# Shaping a minibinder for anaerobic ribonucleoside-triphosphate reductase-activating protein

Our target is the anaerobic ribonucleoside-triphosphate reductase-activating protein from Oscillospiraceae.

Target sequence: MECNICLMDITYSSSVDGTGFRDVLFVAGCPHRCEGCHNPKTWDFNAGKKVNCDEIFLNLNKSSITNVTFSGGEPFCQAEALLYLARRIKKETKKTIWIYSGYLFEEIILDKIKLNLLKECDVLVDGKFEKDKKGLNLKFKGSENQRIIDIKKSLKENKVILF

Starting minibinder: MSREERKYRYFVDMARAYLSLRRRWGREGGREADQRMGRRYIRRARRLGLTDEEVERIVDLAEEFVAEFLRNGEREVTEEMLRREWRRL

Every structure and binding outcome here comes from computation, not from experimental measurement.

## Target Phe21 and the stretch from Thr11 to Val16

We begin with phenylalanine in place of Val55, on the binder's third helix. Predicted affinity falls, so the starting design remains the parent, the design we build on. Both side chains rest against target Phe21 and Ile65, but contacts shift elsewhere, which suggests that the larger ring nudges the binder out of position.

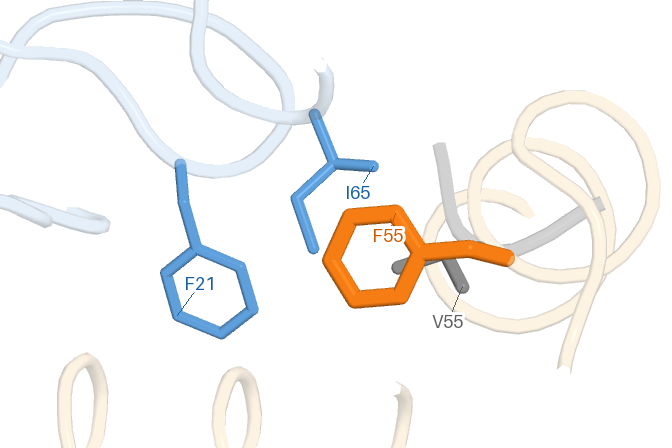
Phenylalanine (orange) in place of binder Val55 (gray), with target Phe21 and Ile65 in blue. Here and below, any dashes link polar atoms that lie close in one sampled model; the discussion ignores those that don't recur across predictions.

Now take phenylalanine in place of Asp34, on the second helix. This variant is predicted to bind far worse. The aspartate hydrogen-bonds to target Ser14 and Ser15, which phenylalanine's side chain cannot do. That may contribute, but the variant has no reliable bound structure to inspect.

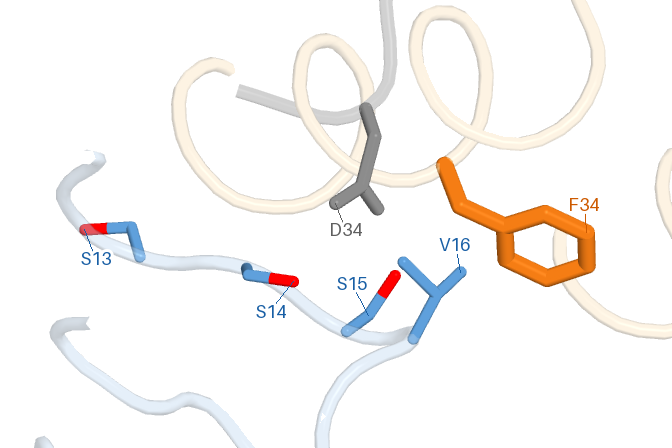
Phenylalanine in place of binder Asp34, beside target Ser13 through Val16.

Next door, with glutamate in place of Gln35, predicted affinity rises sharply, and we have a new parent. The glutamine lies against target Thr11, the glutamate against Tyr12. Binder Arg22 and Glu63 gain hydrogen bonds to target Ser15, while binder Asp34 lets go of target Ser14. The benefit may therefore come from a wider resettling of the interface.

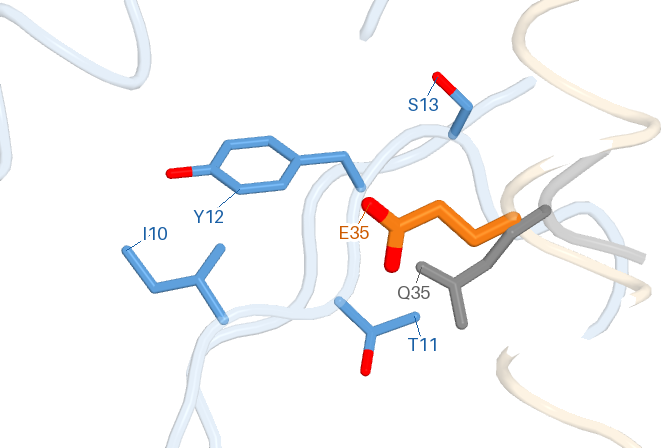
Glutamate in place of binder Gln35, with target Ile10 through Ser13.

## Around target Asp17, Gly20 and Ser64

Consider three binder mutations together: histidine in place of Arg31, tyrosine in place of Glu35 and glutamine in place of Val59. Predicted affinity falls steeply. In the parent, Arg31 forms a salt bridge with target Asp17, Glu35 meets target Tyr12, and Val59 covers target Gly20 and Phe21. The variant cannot be placed with confidence, and we cannot say which mutation is responsible.

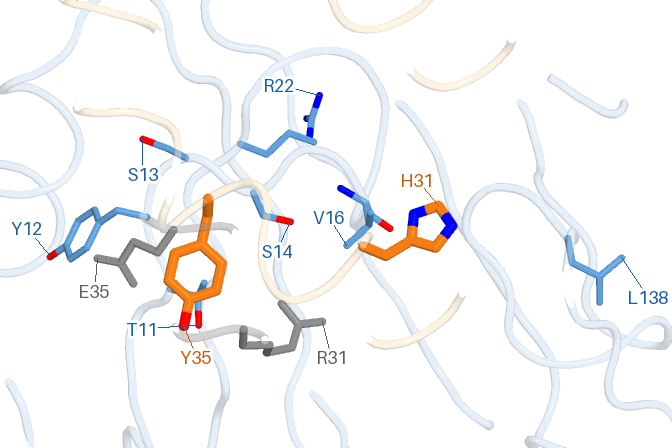
Histidine and tyrosine in place of binder Arg31 and Glu35, laid onto the parent's pose near target Thr11, Tyr12 and Val16.

With glutamate in place of Arg31, asparagine in place of Asp52 and glutamine in place of Glu56, the binder is predicted to bind worse. On the third helix, Asn52 still reaches target Ser64, now through its backbone, and Gln56 stays against target Gly20. Glu31, however, finds no lasting partner. The lost bridge to target Asp17 is the likeliest cause, though it isn't isolated here.

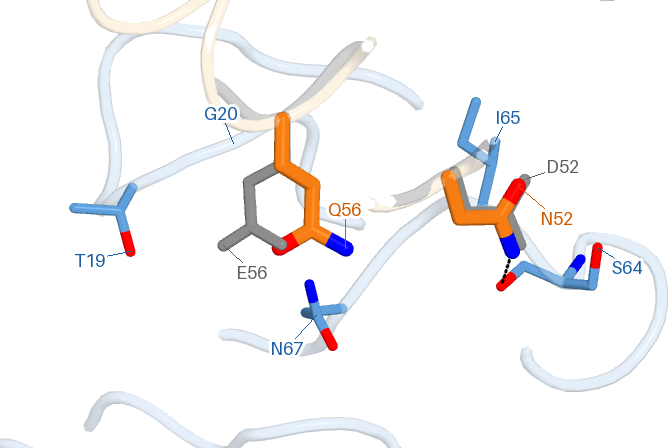
Asparagine and glutamine in place of binder Asp52 and Glu56, near target Gly20, Ser64, Ile65 and Asn67.

Next come arginine in place of Tyr18, glutamine in place of Arg27 and glutamine in place of Asp34. Predicted affinity falls. On the first helix, Arg18 hydrogen-bonds to target Ser15, which the tyrosine only grazes, but binder Arg22 loses its bond there. In the binder's loop, position 27 leaves target Val16 for the backbone of Leu138 and Lys141, while position 34 stays marginal. New hydrogen bonds, then, need not add up to a gain.

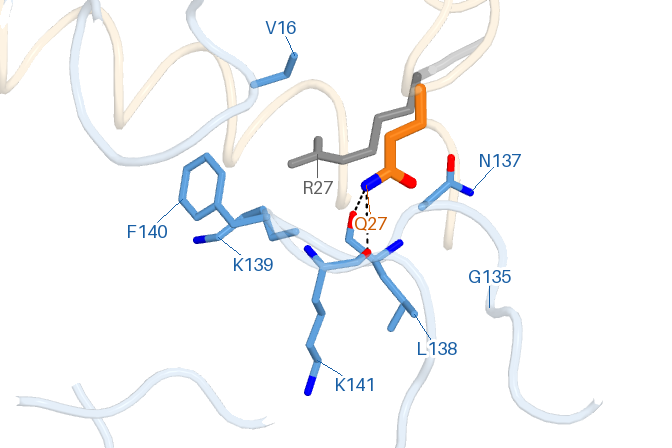
Glutamine in place of binder Arg27, with target Val16 and Asn137 through Lys141.

What about leucine in place of Arg46, glutamate in place of Val59 and glutamine in place of Glu64? This variant is predicted to bind much worse, and its placement is uncertain. The parent's Arg46 hydrogen-bonds to target Ser64, and its Glu64 only brushes target Lys139. Losing that bond could hurt, as could pushing a charge against target Phe21, where the valine sits.

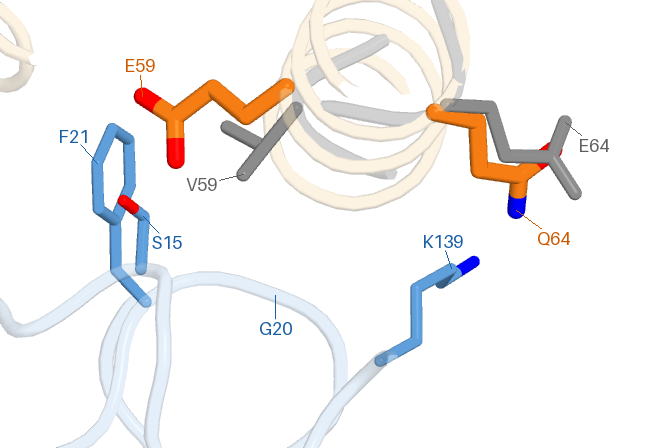
Glutamate and glutamine in place of binder Val59 and Glu64, laid onto the parent's pose near target Gly20, Phe21 and Lys139.

## The target loop from Ser15 to Gly20 and its neighbours

On the first helix, methionine in place of Tyr10 makes predicted affinity fall. The tyrosine hardly reaches target Phe21, and the methionine holds on to nothing in the target. These contacts don't explain the loss.

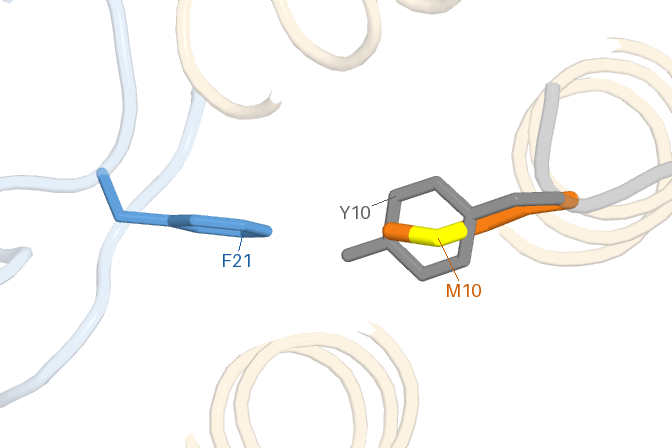
Methionine in place of binder Tyr10, near target Phe21.

Turn to the third helix, with glutamine in place of Glu63. The variant is predicted to bind better and becomes the parent. Glutamate engages target Ser15; glutamine hydrogen-bonds to the backbone of Ser15, Gly18 and Gly20 and nestles against Thr19 and Phe140. An amide both donates and accepts hydrogen bonds, which plausibly suits this loop's backbone.

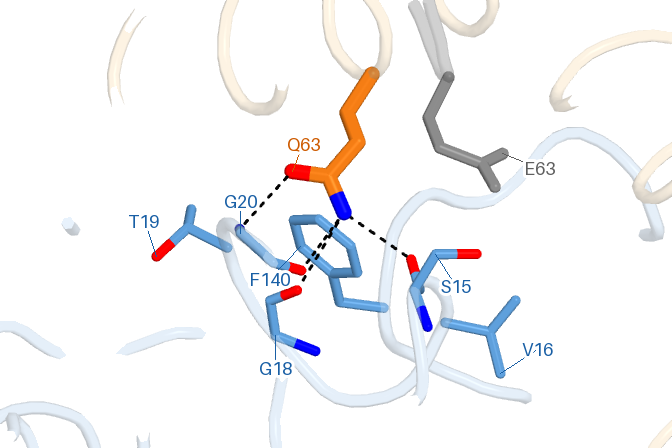
Glutamine in place of binder Glu63, among target Ser15, Gly18, Thr19, Gly20 and Phe140.

Put isoleucine in place of Arg31, and predicted affinity falls. The arginine pairs with target Asp17 and leans on Phe26, whereas isoleucine only skims Thr11. This single mutation supports the idea that reach and positive charge matter here.

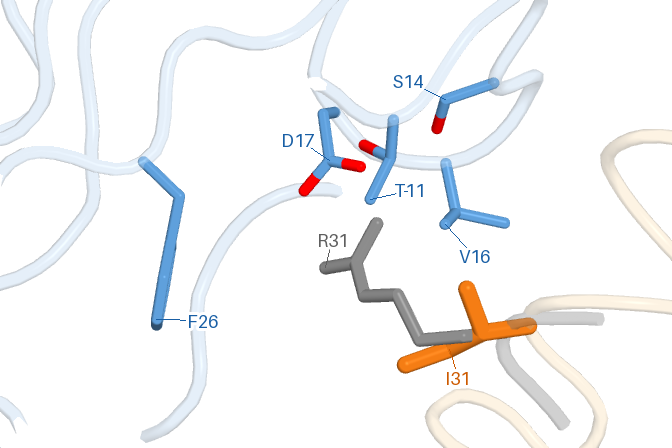
Isoleucine in place of binder Arg31, with target Thr11, Asp17 and Phe26.

Leucine in place of Tyr18 leaves predicted affinity about level, so the parent stays. By now the tyrosine lies against target Ser15 and bonds to its backbone, while leucine makes only glancing contact. That bond appears dispensable.

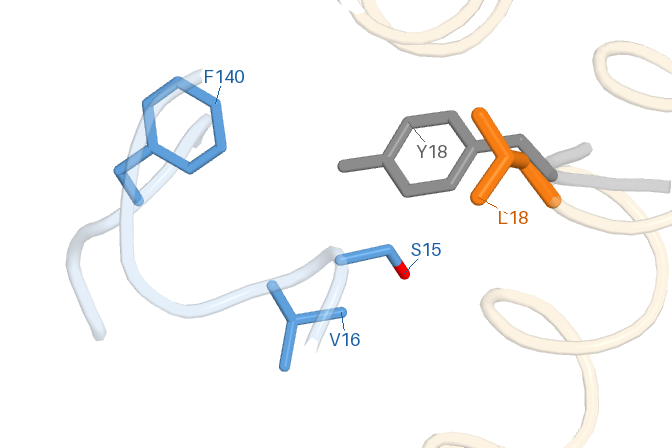
Leucine in place of binder Tyr18, near target Ser15, Val16 and Phe140.

With leucine in place of Val55, the binder is predicted to bind far worse. Leucine still meets target Phe21 and Ile65, yet binder Tyr18, Glu35 and Asp52 lose their hydrogen bonds to target Ser15, Tyr12 and Ser64, respectively. Recall phenylalanine at this position: both results suggest a snug site, where extra bulk disturbs distant contacts.

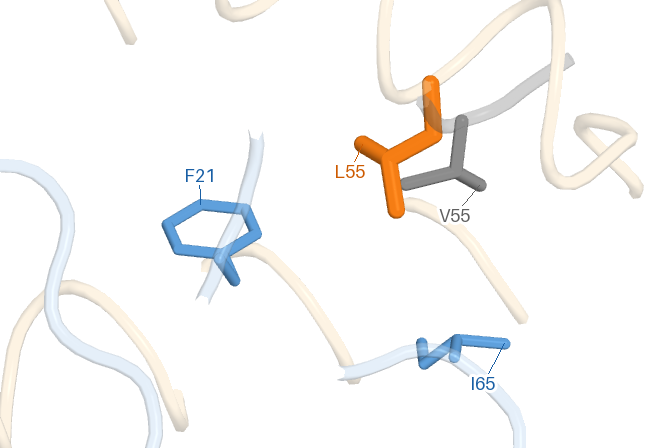
Leucine in place of binder Val55, against target Phe21 and Ile65.

Now combine alanine in place of Leu21, leucine in place of Val55 and arginine in place of Gln63. Predicted affinity falls a long way below the parent's. Position 21 loses its faint contact with target Ser15 and Val16, Leu55 misses target Ile65, and Arg63 bonds to target Ser15 and Gly20 but not Gly18. Since Leu55 alone is so costly, we cannot judge the other two.

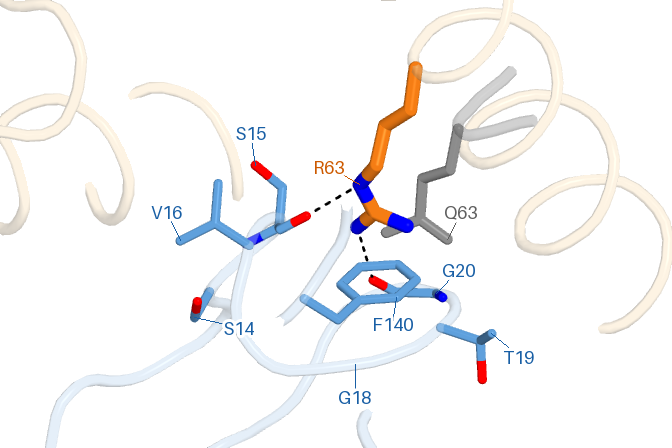
Arginine in place of binder Gln63, with target Ser15, Gly18, Gly20 and Phe140.

## Target Val16, Asn67, Tyr12 and Asn137

Here we have phenylalanine in place of Met14, tyrosine in place of Asp34 and glutamine in place of Glu56. Predicted affinity rises, and all three pass into the parent. Phe14 keeps methionine's contact with target Phe21, and Gln56 turns a slight touch on target Asn67 into a hydrogen bond. Tyr34 gives up the aspartate's bonds to target Ser14 and Ser15 but stays against Val16, and it removes a negative charge near target Asp17.

Relief of that repulsion may help, but no mutation earns the credit alone. Remember that uncharged residues at 34, and Gln56 itself, also appear in losing variants of earlier parents.

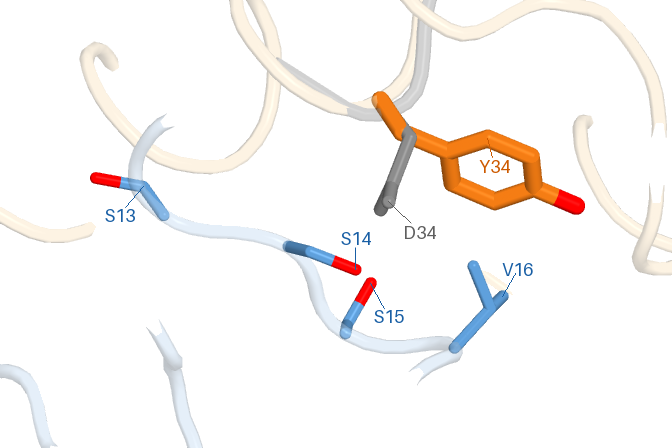
Tyrosine in place of binder Asp34, beside target Ser13 through Val16.

With asparagine in place of Glu35, predicted affinity is essentially unchanged, and we keep the parent. Glutamate rests on target Tyr12 and bonds to its backbone; asparagine only brushes that strand. So the direct contact may not be what explains glutamate's earlier gain.

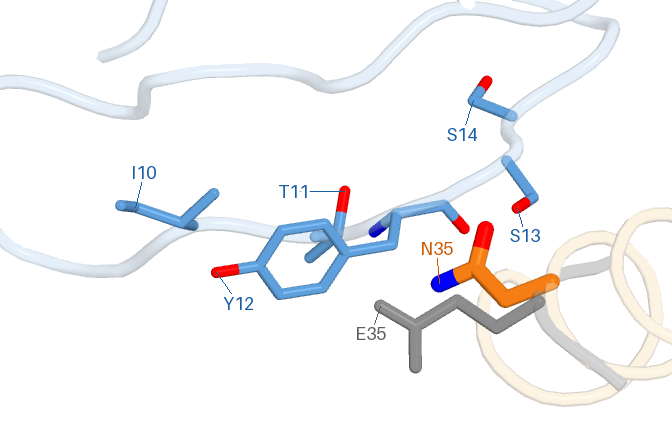
Asparagine in place of binder Glu35, with target Ile10 through Ser14.

The variant with glutamine in place of Leu70, on the third helix, is predicted to bind about as well as the parent and is not carried forward. Either side chain lies against target Asn137, so this spot seems tolerant of polarity.

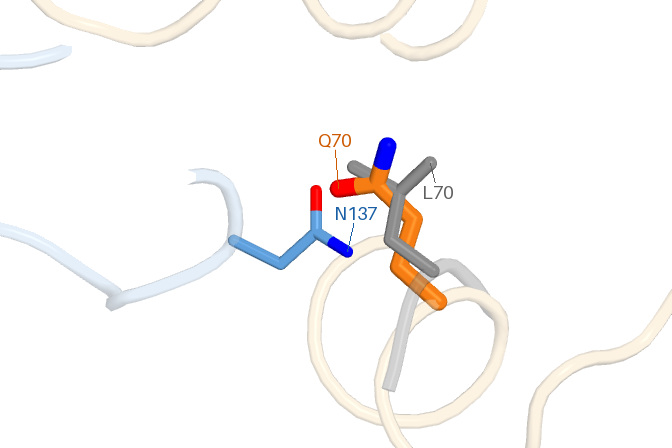
Glutamine in place of binder Leu70, next to target Asn137.

## The whole interface

The best design carries Phe14, Tyr34, Glu35, Gln56 and Gln63, and is predicted to bind far better than the start, with a confidently modelled interface.

Its sequence: MSREERKYRYFVDFARAYLSLRRRWGREGGREAYERMGRRYIRRARRLGLTDEEVQRIVDLAQEFVAEFLRNGEREVTEEMLRREWRRL

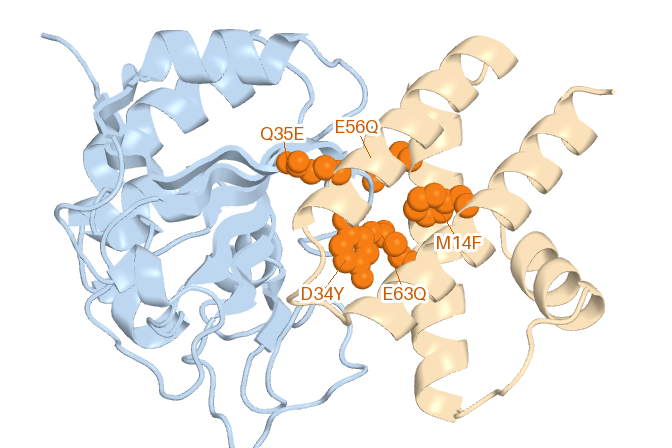
The final complex, with the target pale blue, the binder pale orange and side chains that differ from the start as orange spheres.

So what does this target want? The predictions favor hydrophobic cover for target Phe21 and Ile65, supplied by binder Phe14, Ile42, Val55 and Val59. Beside that patch, binder Arg46 and Asp52 hydrogen-bond to target Ser64, and binder Gln56 to target Asn67.

Along the target's loop, they favor an amide at binder position 63 to meet the backbone, with binder Arg27 and Tyr34 against target Val16. They also favor arginine at 31, which in the best design pairs with target Asp9 while Arg27 takes over target Asp17. At 35, glutamate does better than glutamine, and asparagine later serves about equally. Positions 18 and 70 allow some latitude.

The predictions argue against enlarging binder Val55, replacing Arg31, or putting methionine at 10 or phenylalanine alone at 34. More tentatively, because the evidence comes from combined mutations, they disfavor a polar or charged residue at 59.